Interviewer: The surface in question is a mostly greasy patch on a DUF1642 domain-containing protein from Lactiplantibacillus plantarum, built from helices and a nearby loop, with a few charged residues around it. A nanobody covers it. Everything said here about structure and binding is inferred by computation; none of it has been observed in an experiment. The two chains are these, each numbered sequentially from its first residue.
Target: MKVCNREPLESEQFNSSEEQAKKLGIIRYRGHWYFPTSSGDQEVLNGDWIVNKSNSGTCIMTDEEFQQQYAGLPVIPKAVADWIERGKSEYIDLDTALMLIIAARADAPEVTGPSKLIWSTHIADIAIAWSIGYQVEVDK
Starting nanobody: QVQLQESGGGLVQPGGSLRLSCAASGTGFRLLYMGWYRQAPGKERELVASILFGGYTFYAESVEGRFTISRDNVKNTLYLQMNSLKPEDTAMYYCRDWYRDSWGQGTQVTVSS

Predicted complex (target, then binder):
Amino acid sequence: MKVCNREPLESEQFNSSEEQAKKLGIIRYRGHWYFPTSSGDQEVLNGDWIVNKSNSGTCIMTDEEFQQQYAGLPVIPKAVADWIERGKSEYIDLDTALMLIIAARADAPEVTGPSKLIWSTHIADIAIAWSIGYQVEVDK
Amino acid sequence: QVQLQESGGGLVQPGGSLRLSCAASGTGFRLLYMGWYRQAPGKERELVASILFGGYTFYAESVEGRFTISRDNVKNTLYLQMNSLKPEDTAMYYCRDWYRDSWGQGTQVTVSS
């Protein structure tokens, strides 16, 4: 499952209006809408999603792709996402990861530090994020 | 079998520093969740700092900003850097490997004039 390094700063479903197209930098050519990219113009259809990832740029997805990737996925803090990906890269399985964090919380309910968000995220959200996928919270 | 051996304790004046080490010996193991605990006379053992796989650290409020936990995965050694020590930090300090439920024998830290 792909992880957005940051949640899209902006995700918006295209409605084929001139106002929206101007806002999003979508151009009209011969009756069709296009989003310019470094590799060429990509056609944007009504119902497609424009997903802006602050560190990765913008991508265009069909509604089906967007729903498959993002709908129903938990929104988690970046620190939690980074921890999940680190655990996967170290081949730690989900059962072990959940056991450790549940036990650590019971052992030390009042902790501080930059990783505190791993402590406060619901276990169910961690389990879904680990197994299926997630969206990353936008920092304020 | 895994064995944990603490070192680095001692007598220090208030405001001083100490670095505790916990050497983990044994074969074929990974340090997934390790911690430092302390127990003062007449008190319950309490968590001081811990480190989760991936290098993610946690601290008790009473030591935040003064203590730093770290780990050397090559040497399988856990560290606790203790700065700005206070008399309230006087305790026996224990290293724990949570995953294997293993404890060291402890090292005494005494902060006194």
């Amino acid at each position: 499952m792909k992880v957005c390094n940051r949640e899209p700063l902006e995700s918006e479903q295209f409605n084929s209006s001139e106002e929206q197209a101007k806002k999003l930098g979508i151009i009209r050519y011969r009756g069709h809408w296009y989003f310019p990219t470094s590799s060429g113009d990509q056609e944007v259809l009504n119902g497609d999603w424009i997903v802006n990832k602050s560190n990765s740029g913008t991508c265009i997805m069909t509604d089906e792709e967007f729903q498959q990737q993002y709908a129903g996925l938990p929104v988690i803090p970046k620190a939690v996402a980074d921890w999940i990906e680190r655990g996967k890269s170290e081949y730690i399985d989900l059962d072990t990861a959940l056991m450790l964090i549940i036990a650590a919380r019971a052992d030390a309910p009042e902790v501080t530090g930059p990783s505190k968000l791993i402590w406060s995220t619901h276990i169910a959200d961690i389990a879904i994020a680990w197994s299926i996928g997630y969206q990353v919270e936008v920092d304020k | 079998q895994v064995q944990l051996q603490e070192s680095g304790g001692g007598l220090v004046q208030p405001g001083g520093s100490l670095r505790l080490s916990c050497a983990a010996s044994g074969t074929g193991f990974r340090l997934l969740y390790m911690g430092w605990y302390r127990q003062a006379p007449g008190k319950e053992r309490e968590l001081v700092a811990s480190i989760l796989f991936g290098g993610y650290t946690f601290y008790a409020e009473s030591v935040e900003g003064r203590f730093t936990i770290s780990r050397d995965n090559v040497k399988n050694t856990l560290y606790l850097q203790m700065n700005s020590l206070k008399p309230e930090d006087t305790a026996m300090y224990y290293c724990r490997d949570w995953y294997r439920d293993s404890w060291g024998q402890g090292t005494q830290v005494t902060v006194s004039s």
What does the nanobody put on that patch at the start?

Designer: Mainly its second CDR. The binder's Phe53 sits among the target's Trp83, Gly87, Ile92, Ala97 and Leu100, while Phe58 covers Val111, Ser115 and Trp119. The backbone of Gly54 hydrogen-bonds to Arg86. From CDR1, the side chain of Arg30 hydrogen-bonds to the backbone of Glu90. Trp98 and Tyr99 add aromatic contacts from CDR3.

Interviewer: The first edit is methionine in place of Leu32, in CDR1. How does it fare?

Designer: It ranks higher than the starting design and becomes the parent. Leu32 touches the target's Ile92 and Leu100, and Met32 keeps both. Elsewhere, the binder's Phe53 gains contact with Trp130. Methionine is greasy like leucine but more flexible, which plausibly suits this patch, though the contacts at position 32 itself hardly change.

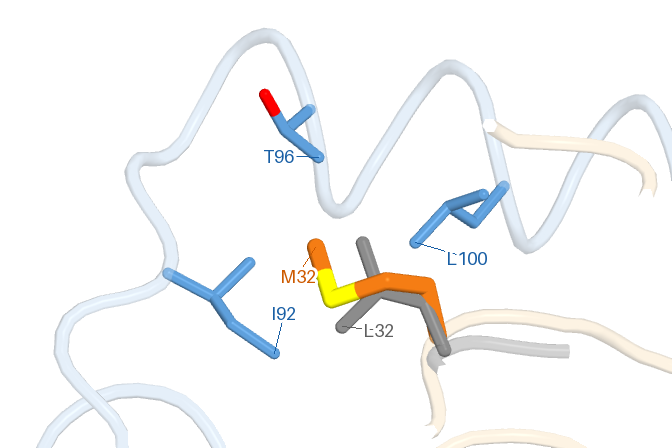
Methionine in place of Leu32, with the old side chain in gray, the new one in orange and the target's Ile92, Thr96 and Leu100 in blue. Only one of the repeated predictions is pictured each time, with dashes for its possible hydrogen bonds; the text counts only contacts that most of the models share.

Interviewer: Next, in CDR3, phenylalanine in place of Tyr99. That removes a single hydroxyl. Does it matter?

Designer: This mutant ranks far lower, so the parent stays. Tyr99 starts out against the target's Thr96, Met99 and Leu100. Phe99 instead meets Trp83, Leu100, Ala104 and Ser115, and its backbone hydrogen-bonds to Arg86. But the whole binder is predicted in a different pose, so these contacts can't show what the hydroxyl alone is worth.

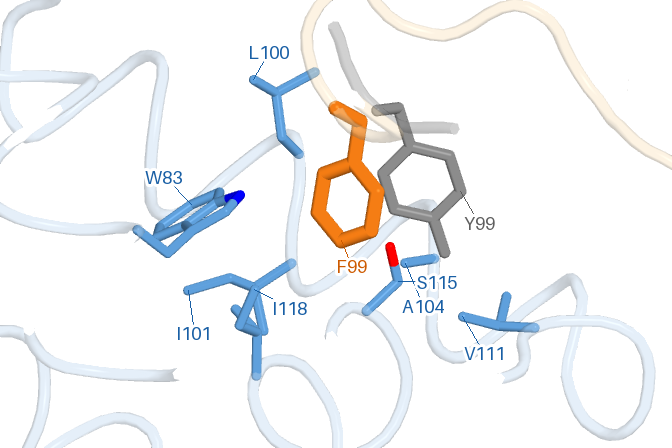
Phenylalanine in place of Tyr99, with the old binder laid onto the new pose, near the target's Trp83, Leu100, Ala104 and Ser115.

Interviewer: Now three edits together: aspartate in place of Gly55, alanine in place of Tyr56, both in CDR2, and aspartate in place of Arg100 in CDR3.

Designer: The mutant ranks higher, and all three edits are carried forward in the new parent. Tyr56 gives up a side-chain hydrogen bond to the backbone of the target's Ala79 and its packing on Trp83 and Ile118; Ala56 only grazes the surface. Asp55 makes slight contact with Glu90, and position 100 has no steady contact before or after. Meanwhile, the binder's Arg71 gains a salt bridge with Glu90, and the backbone of Gly54 now bonds to Glu90 as well as Arg86. Those gains may outweigh the lost tyrosine contacts, but nothing here separates the three edits.

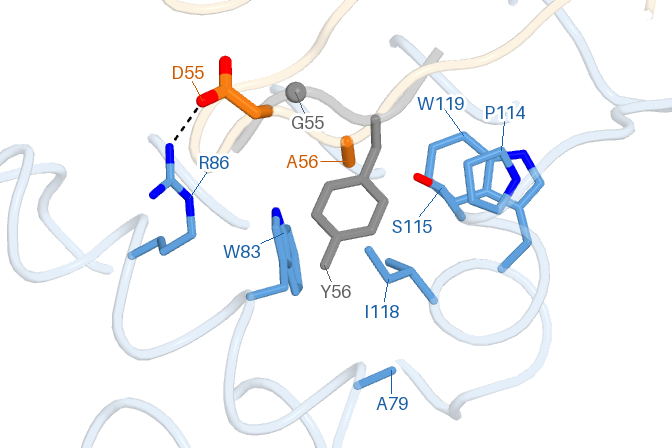
Aspartate in place of Gly55 and alanine in place of Tyr56, near the target's Ala79, Trp83, Ser115 and Ile118.

Interviewer: Phenylalanine in place of Tyr99 comes up again, this time on the new parent. Same edit, same result?

Designer: No, this time it ranks level with the parent, which stays as it is. Tyr99 now packs only on the target's Met99, and Phe99 does the same. The ring seems to do the work, with the hydroxyl dispensable in this pose. That suggests the earlier drop has more to do with the changed pose than with the missing hydroxyl.

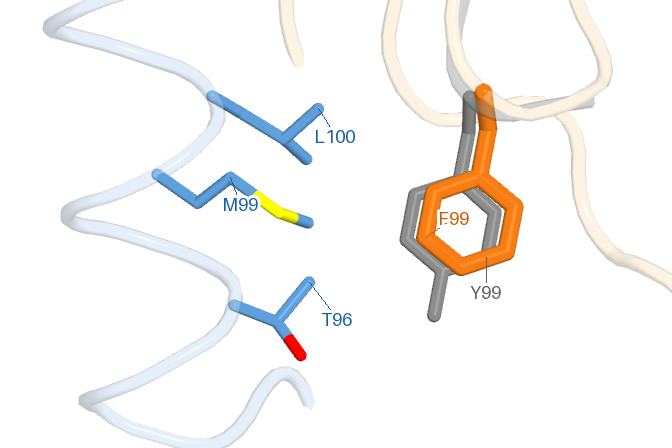
Phenylalanine in place of Tyr99 on the later parent, near the target's Thr96, Met99 and Leu100.

Interviewer: Three CDR2 edits at once: arginine in place of Gly54, tyrosine in place of Asp55 and proline in place of Thr57.

Designer: That mutant ranks far lower, and its predicted placement is too uncertain to read contacts from. What it puts at risk is clear from the parent: backbone hydrogen bonds from Gly54 to the target's Arg86 and Glu90, and from Thr57 to Ser115. Glycine has no side chain, so a long arginine may simply be too bulky there. The blame can't be divided among the three.

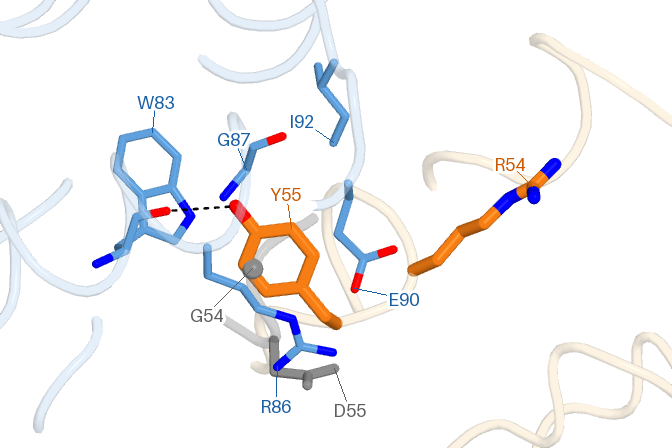
Arginine in place of Gly54 and tyrosine in place of Asp55, near the target's Trp83, Arg86, Gly87 and Glu90.

Interviewer: Another trio: leucine in place of Met32, glycine in place of Asp55 and glutamate in place of Phe58. The first two restore starting residues.

Designer: It ranks far lower than the parent. Leu32 keeps the target's Leu100 but loses Ile92 and Thr96. Gly55 swaps a faint touch on Glu90 for one on Ser115. At position 58, in CDR2, phenylalanine covers Val111, Ser115 and Trp119; Glu58 keeps Val111 and Trp119 and adds a hydrogen bond to Trp119. A negative charge probably fits this greasy spot poorly, but three edits share the result.

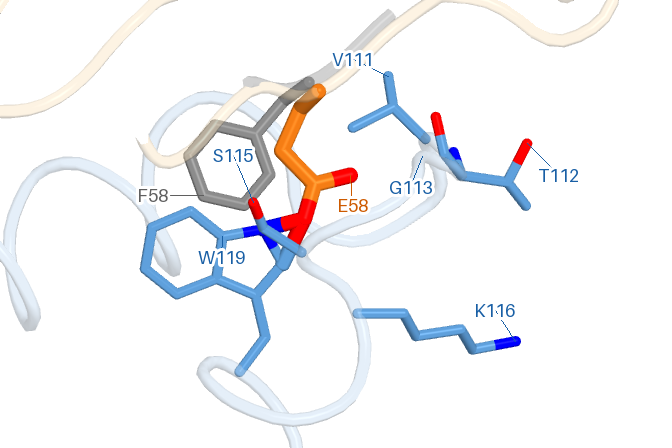
Glutamate in place of Phe58, near the target's Val111, Ser115 and Trp119.

Interviewer: What about tyrosine in place of Arg30, arginine in place of Gly54 and asparagine in place of Thr57?

Designer: This one also ranks far lower, again without a placement clear enough to interpret. In the parent, the side chain of Arg30 hydrogen-bonds to the backbone of the target's Glu90 and Tyr91, while Gly54 and Thr57 contribute their backbone bonds. Tyrosine is shorter than arginine and uncharged, so it may not replace that CDR1 contact. Which edit costs most stays open.

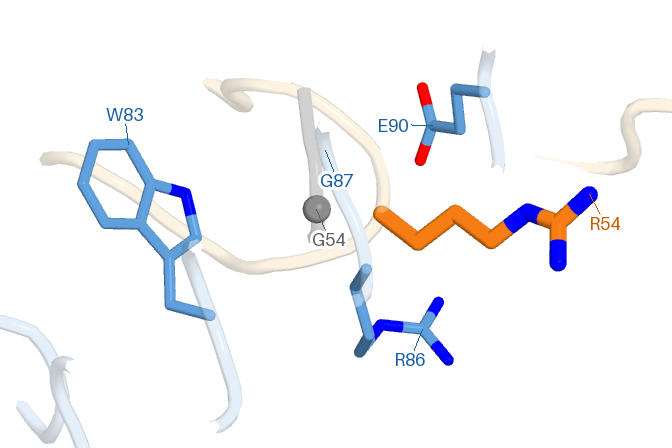
Arginine in place of Gly54, laid onto the parent's pose, near the target's Trp83, Arg86, Gly87 and Glu90.

Interviewer: Then tyrosine in place of Phe53, alanine in place of Gly54 and lysine in place of Phe58. Two of these are small changes.

Designer: Even so, the mutant ranks far lower, and the model gives no trustworthy pose. Phe53 is the parent's busiest residue: it packs on the target's Trp83, Gly87, Ile92, Ala97, Leu100 and Trp130, and its backbone bonds to Trp83. Tyrosine brings a polar hydroxyl into those greasy surroundings, and lysine puts a charge where Phe58 packs. Either could hurt; the combination doesn't say which does.

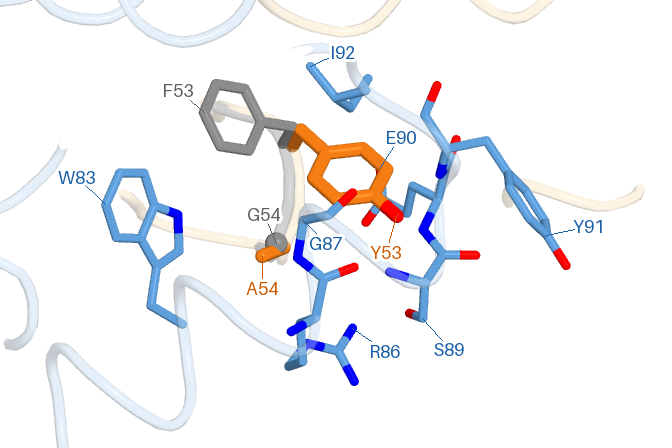
Tyrosine in place of Phe53 and alanine in place of Gly54, laid onto the parent's pose, near the target's Trp83, Arg86, Glu90 and Ile92.

Interviewer: Glutamate in place of Phe58 now stands alone. What does it show by itself?

Designer: It ranks lower, though the drop is smaller than when it travels with the edits at 32 and 55. Glu58 still touches the target's Val111, Ser115 and Trp119 and gains a hydrogen bond to Trp119, while the binder's Leu47 loses its contact with Asp107. The likely reason is that a charged side chain makes a poorer partner for this greasy patch than an aromatic ring, even with the extra bond.

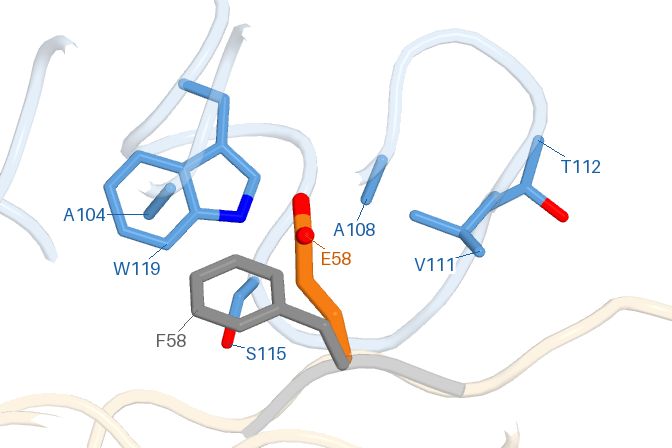
Glutamate in place of Phe58 as a single edit, near the target's Ala108, Val111, Ser115 and Trp119.

Interviewer: And glycine in place of Arg30, also alone?

Designer: It ranks lower. Arg30's hydrogen bonds to the backbone of the target's Glu90 and Tyr91 disappear, and Gly30 has no side chain to replace them, which probably accounts for much of the loss. Leu47 also lets go of Asp107, while the binder's Tyr59 picks up Pro114, evidently too little to compensate.

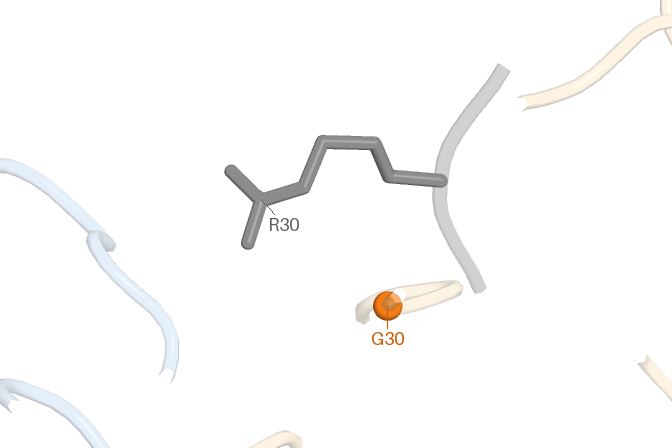
Glycine in place of Arg30, with the old binder laid onto the new pose and no target residue close enough to be drawn.

Interviewer: Next come tyrosine in place of Arg30, tyrosine in place of Phe53 and asparagine in place of Gly54.

Designer: The mutant ranks far lower, with no dependable pose. It disturbs three anchors together: Arg30's bonds to the backbone of Glu90 and Tyr91, Phe53's broad greasy contact and Gly54's backbone bonds to Arg86 and Glu90. Added polarity at 53 and added bulk at 54 are both plausible causes, and neither is isolated.

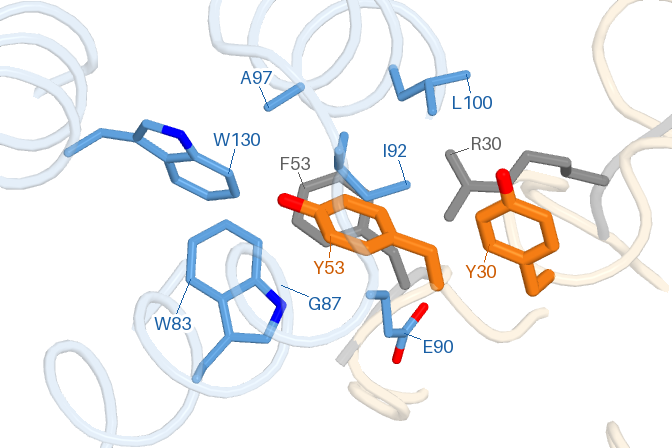
Tyrosine in place of Arg30 and of Phe53, laid onto the parent's pose, near the target's Trp83, Glu90, Ile92 and Leu100.

Interviewer: Arginine in place of Tyr33, in CDR1, faces the target's Asp107. Opposite charges could attract. Do they help?

Designer: The salt bridge with Asp107 does form, yet the mutant ranks lower. Tyr33 packs on the target's Ala103 and Ala104 and hydrogen-bonds to Asp107; Arg33 keeps only Ala104 beside its new salt bridge. Farther away, Arg71 loses its salt bridge with Glu90 and Leu47 its contact with Asp107, while Tyr59 gains Pro114. One charge pair appears as another goes, and the aromatic ring is lost too, which may explain the drop.

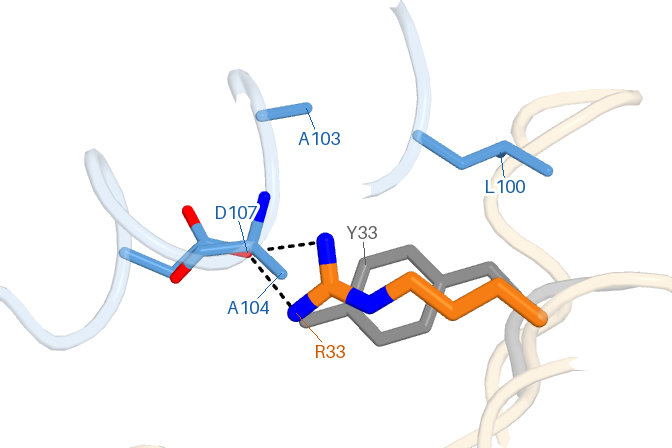
Arginine in place of Tyr33, near the target's Leu100, Ala103, Ala104 and Asp107.

Interviewer: The same arginine at 33 returns with isoleucine in place of Phe53 and valine in place of Ala56.

Designer: Together they rank far lower, and the pose can't be relied on. Arg33 alone already costs something, so the others, or their combination, seem to add to it. Isoleucine is greasy but smaller than phenylalanine and has no ring, so it may not fill the space between Trp83, Ile92 and Leu100. Ala56 makes only light contact in the parent, which leaves valine's part unclear.

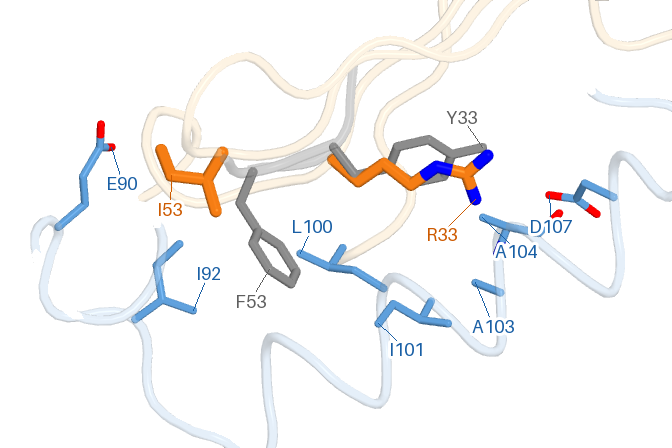
Arginine in place of Tyr33 and isoleucine in place of Phe53, near the target's Ile92, Leu100, Ala103 and Asp107.

Interviewer: Three more in CDR2: phenylalanine in place of Leu52, glutamate in place of Asp55 and valine in place of Thr57.

Designer: This mutant ranks far lower. Leu52 packs on the target's Leu100, Ile101 and Trp119; Phe52 trades Trp119 for Trp83. Glu55 loses the faint touch on Glu90. Val57 keeps the backbone bond to Ser115 and adds Pro114. The losses lie elsewhere: Gly54's backbone bond to Arg86, Arg71's salt bridge with Glu90 and Trp98's contact with Met99. The larger ring at 52 may disturb its neighbors, but the edits aren't separated.

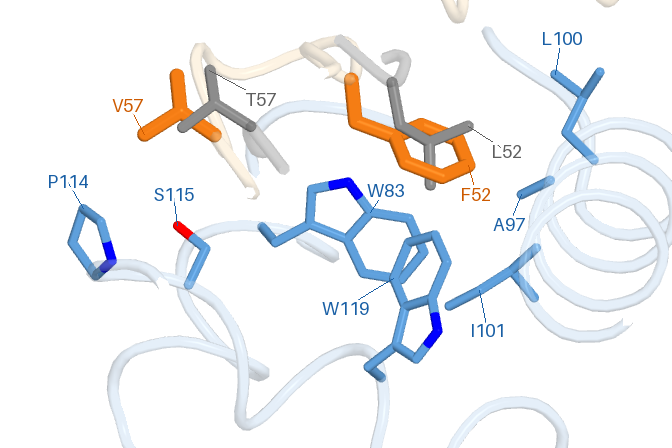
Phenylalanine in place of Leu52 and valine in place of Thr57, near the target's Trp83, Leu100, Ile101, Pro114 and Trp119.

Interviewer: Finally, serine in place of Phe29, in CDR1.

Designer: It ranks higher and is carried forward. Neither Phe29 nor Ser29 has a steady contact with the target, and no other contact is seen to change. The interface therefore doesn't explain the gain.

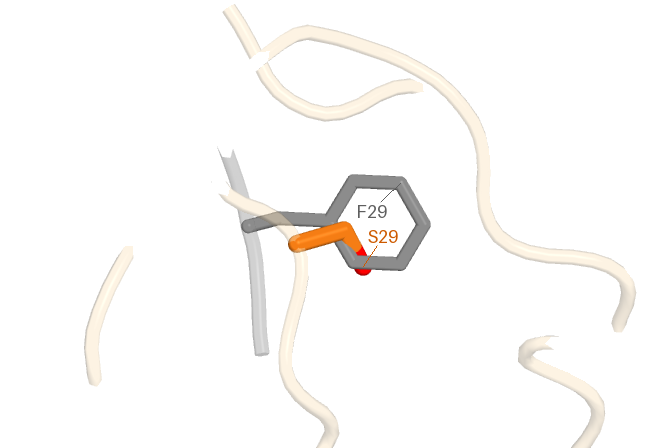
Serine in place of Phe29, with no target residue close enough to be drawn.

Interviewer: So which design ends up best?

Designer: The last one. It carries Ser29, Met32, Asp55, Ala56 and Asp100, ranks far higher than the starting design and has a confidently predicted interface. Whether it truly binds is unknown.
Final nanobody: QVQLQESGGGLVQPGGSLRLSCAASGTGSRLMYMGWYRQAPGKERELVASILFGDATFYAESVEGRFTISRDNVKNTLYLQMNSLKPEDTAMYYCRDWYDDSWGQGTQVTVSS

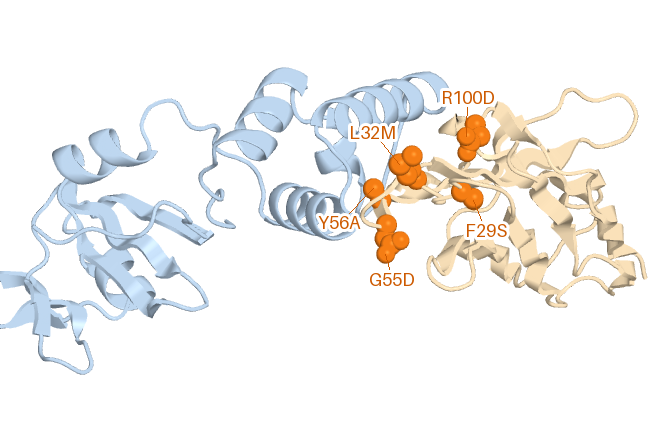
The whole final complex, with the target in pale blue, the binder in pale orange and the side chains that differ from the start as orange spheres.

Interviewer: What does this target want from a binder?

Designer: The predictions favor a greasy, aromatic center with a few polar anchors around it. Phe53 makes the widest contact, among Trp83, Ile92, Leu100 and Trp130; tyrosine and isoleucine there appear only in mutants that rank far lower, always with other edits. At 58, phenylalanine is favored over glutamate, which ranks lower even alone. At 32, methionine is favored over leucine. Position 99 needs an aromatic ring on Met99, and tyrosine and phenylalanine do equally well when the pose holds.

Among the anchors, Arg30 should stay, since glycine loses its bonds to the backbone of Glu90 and Tyr91. Tyr33 is favored over arginine, even though arginine pairs with Asp107. Gly54 is best left alone: arginine, alanine and asparagine all coincide with large drops, though never as single edits. The same caution covers Leu52 and Thr57. Arg71's salt bridge with Glu90 looks worth protecting.

What to avoid is charge on the greasy patch, bulk at Gly54 and several simultaneous changes to CDR2 anchors. The helpful trio at 55, 56 and 100 is best kept together, because its parts are untested separately. And Ser29 is a reminder that an edit can raise the ranking without touching the target.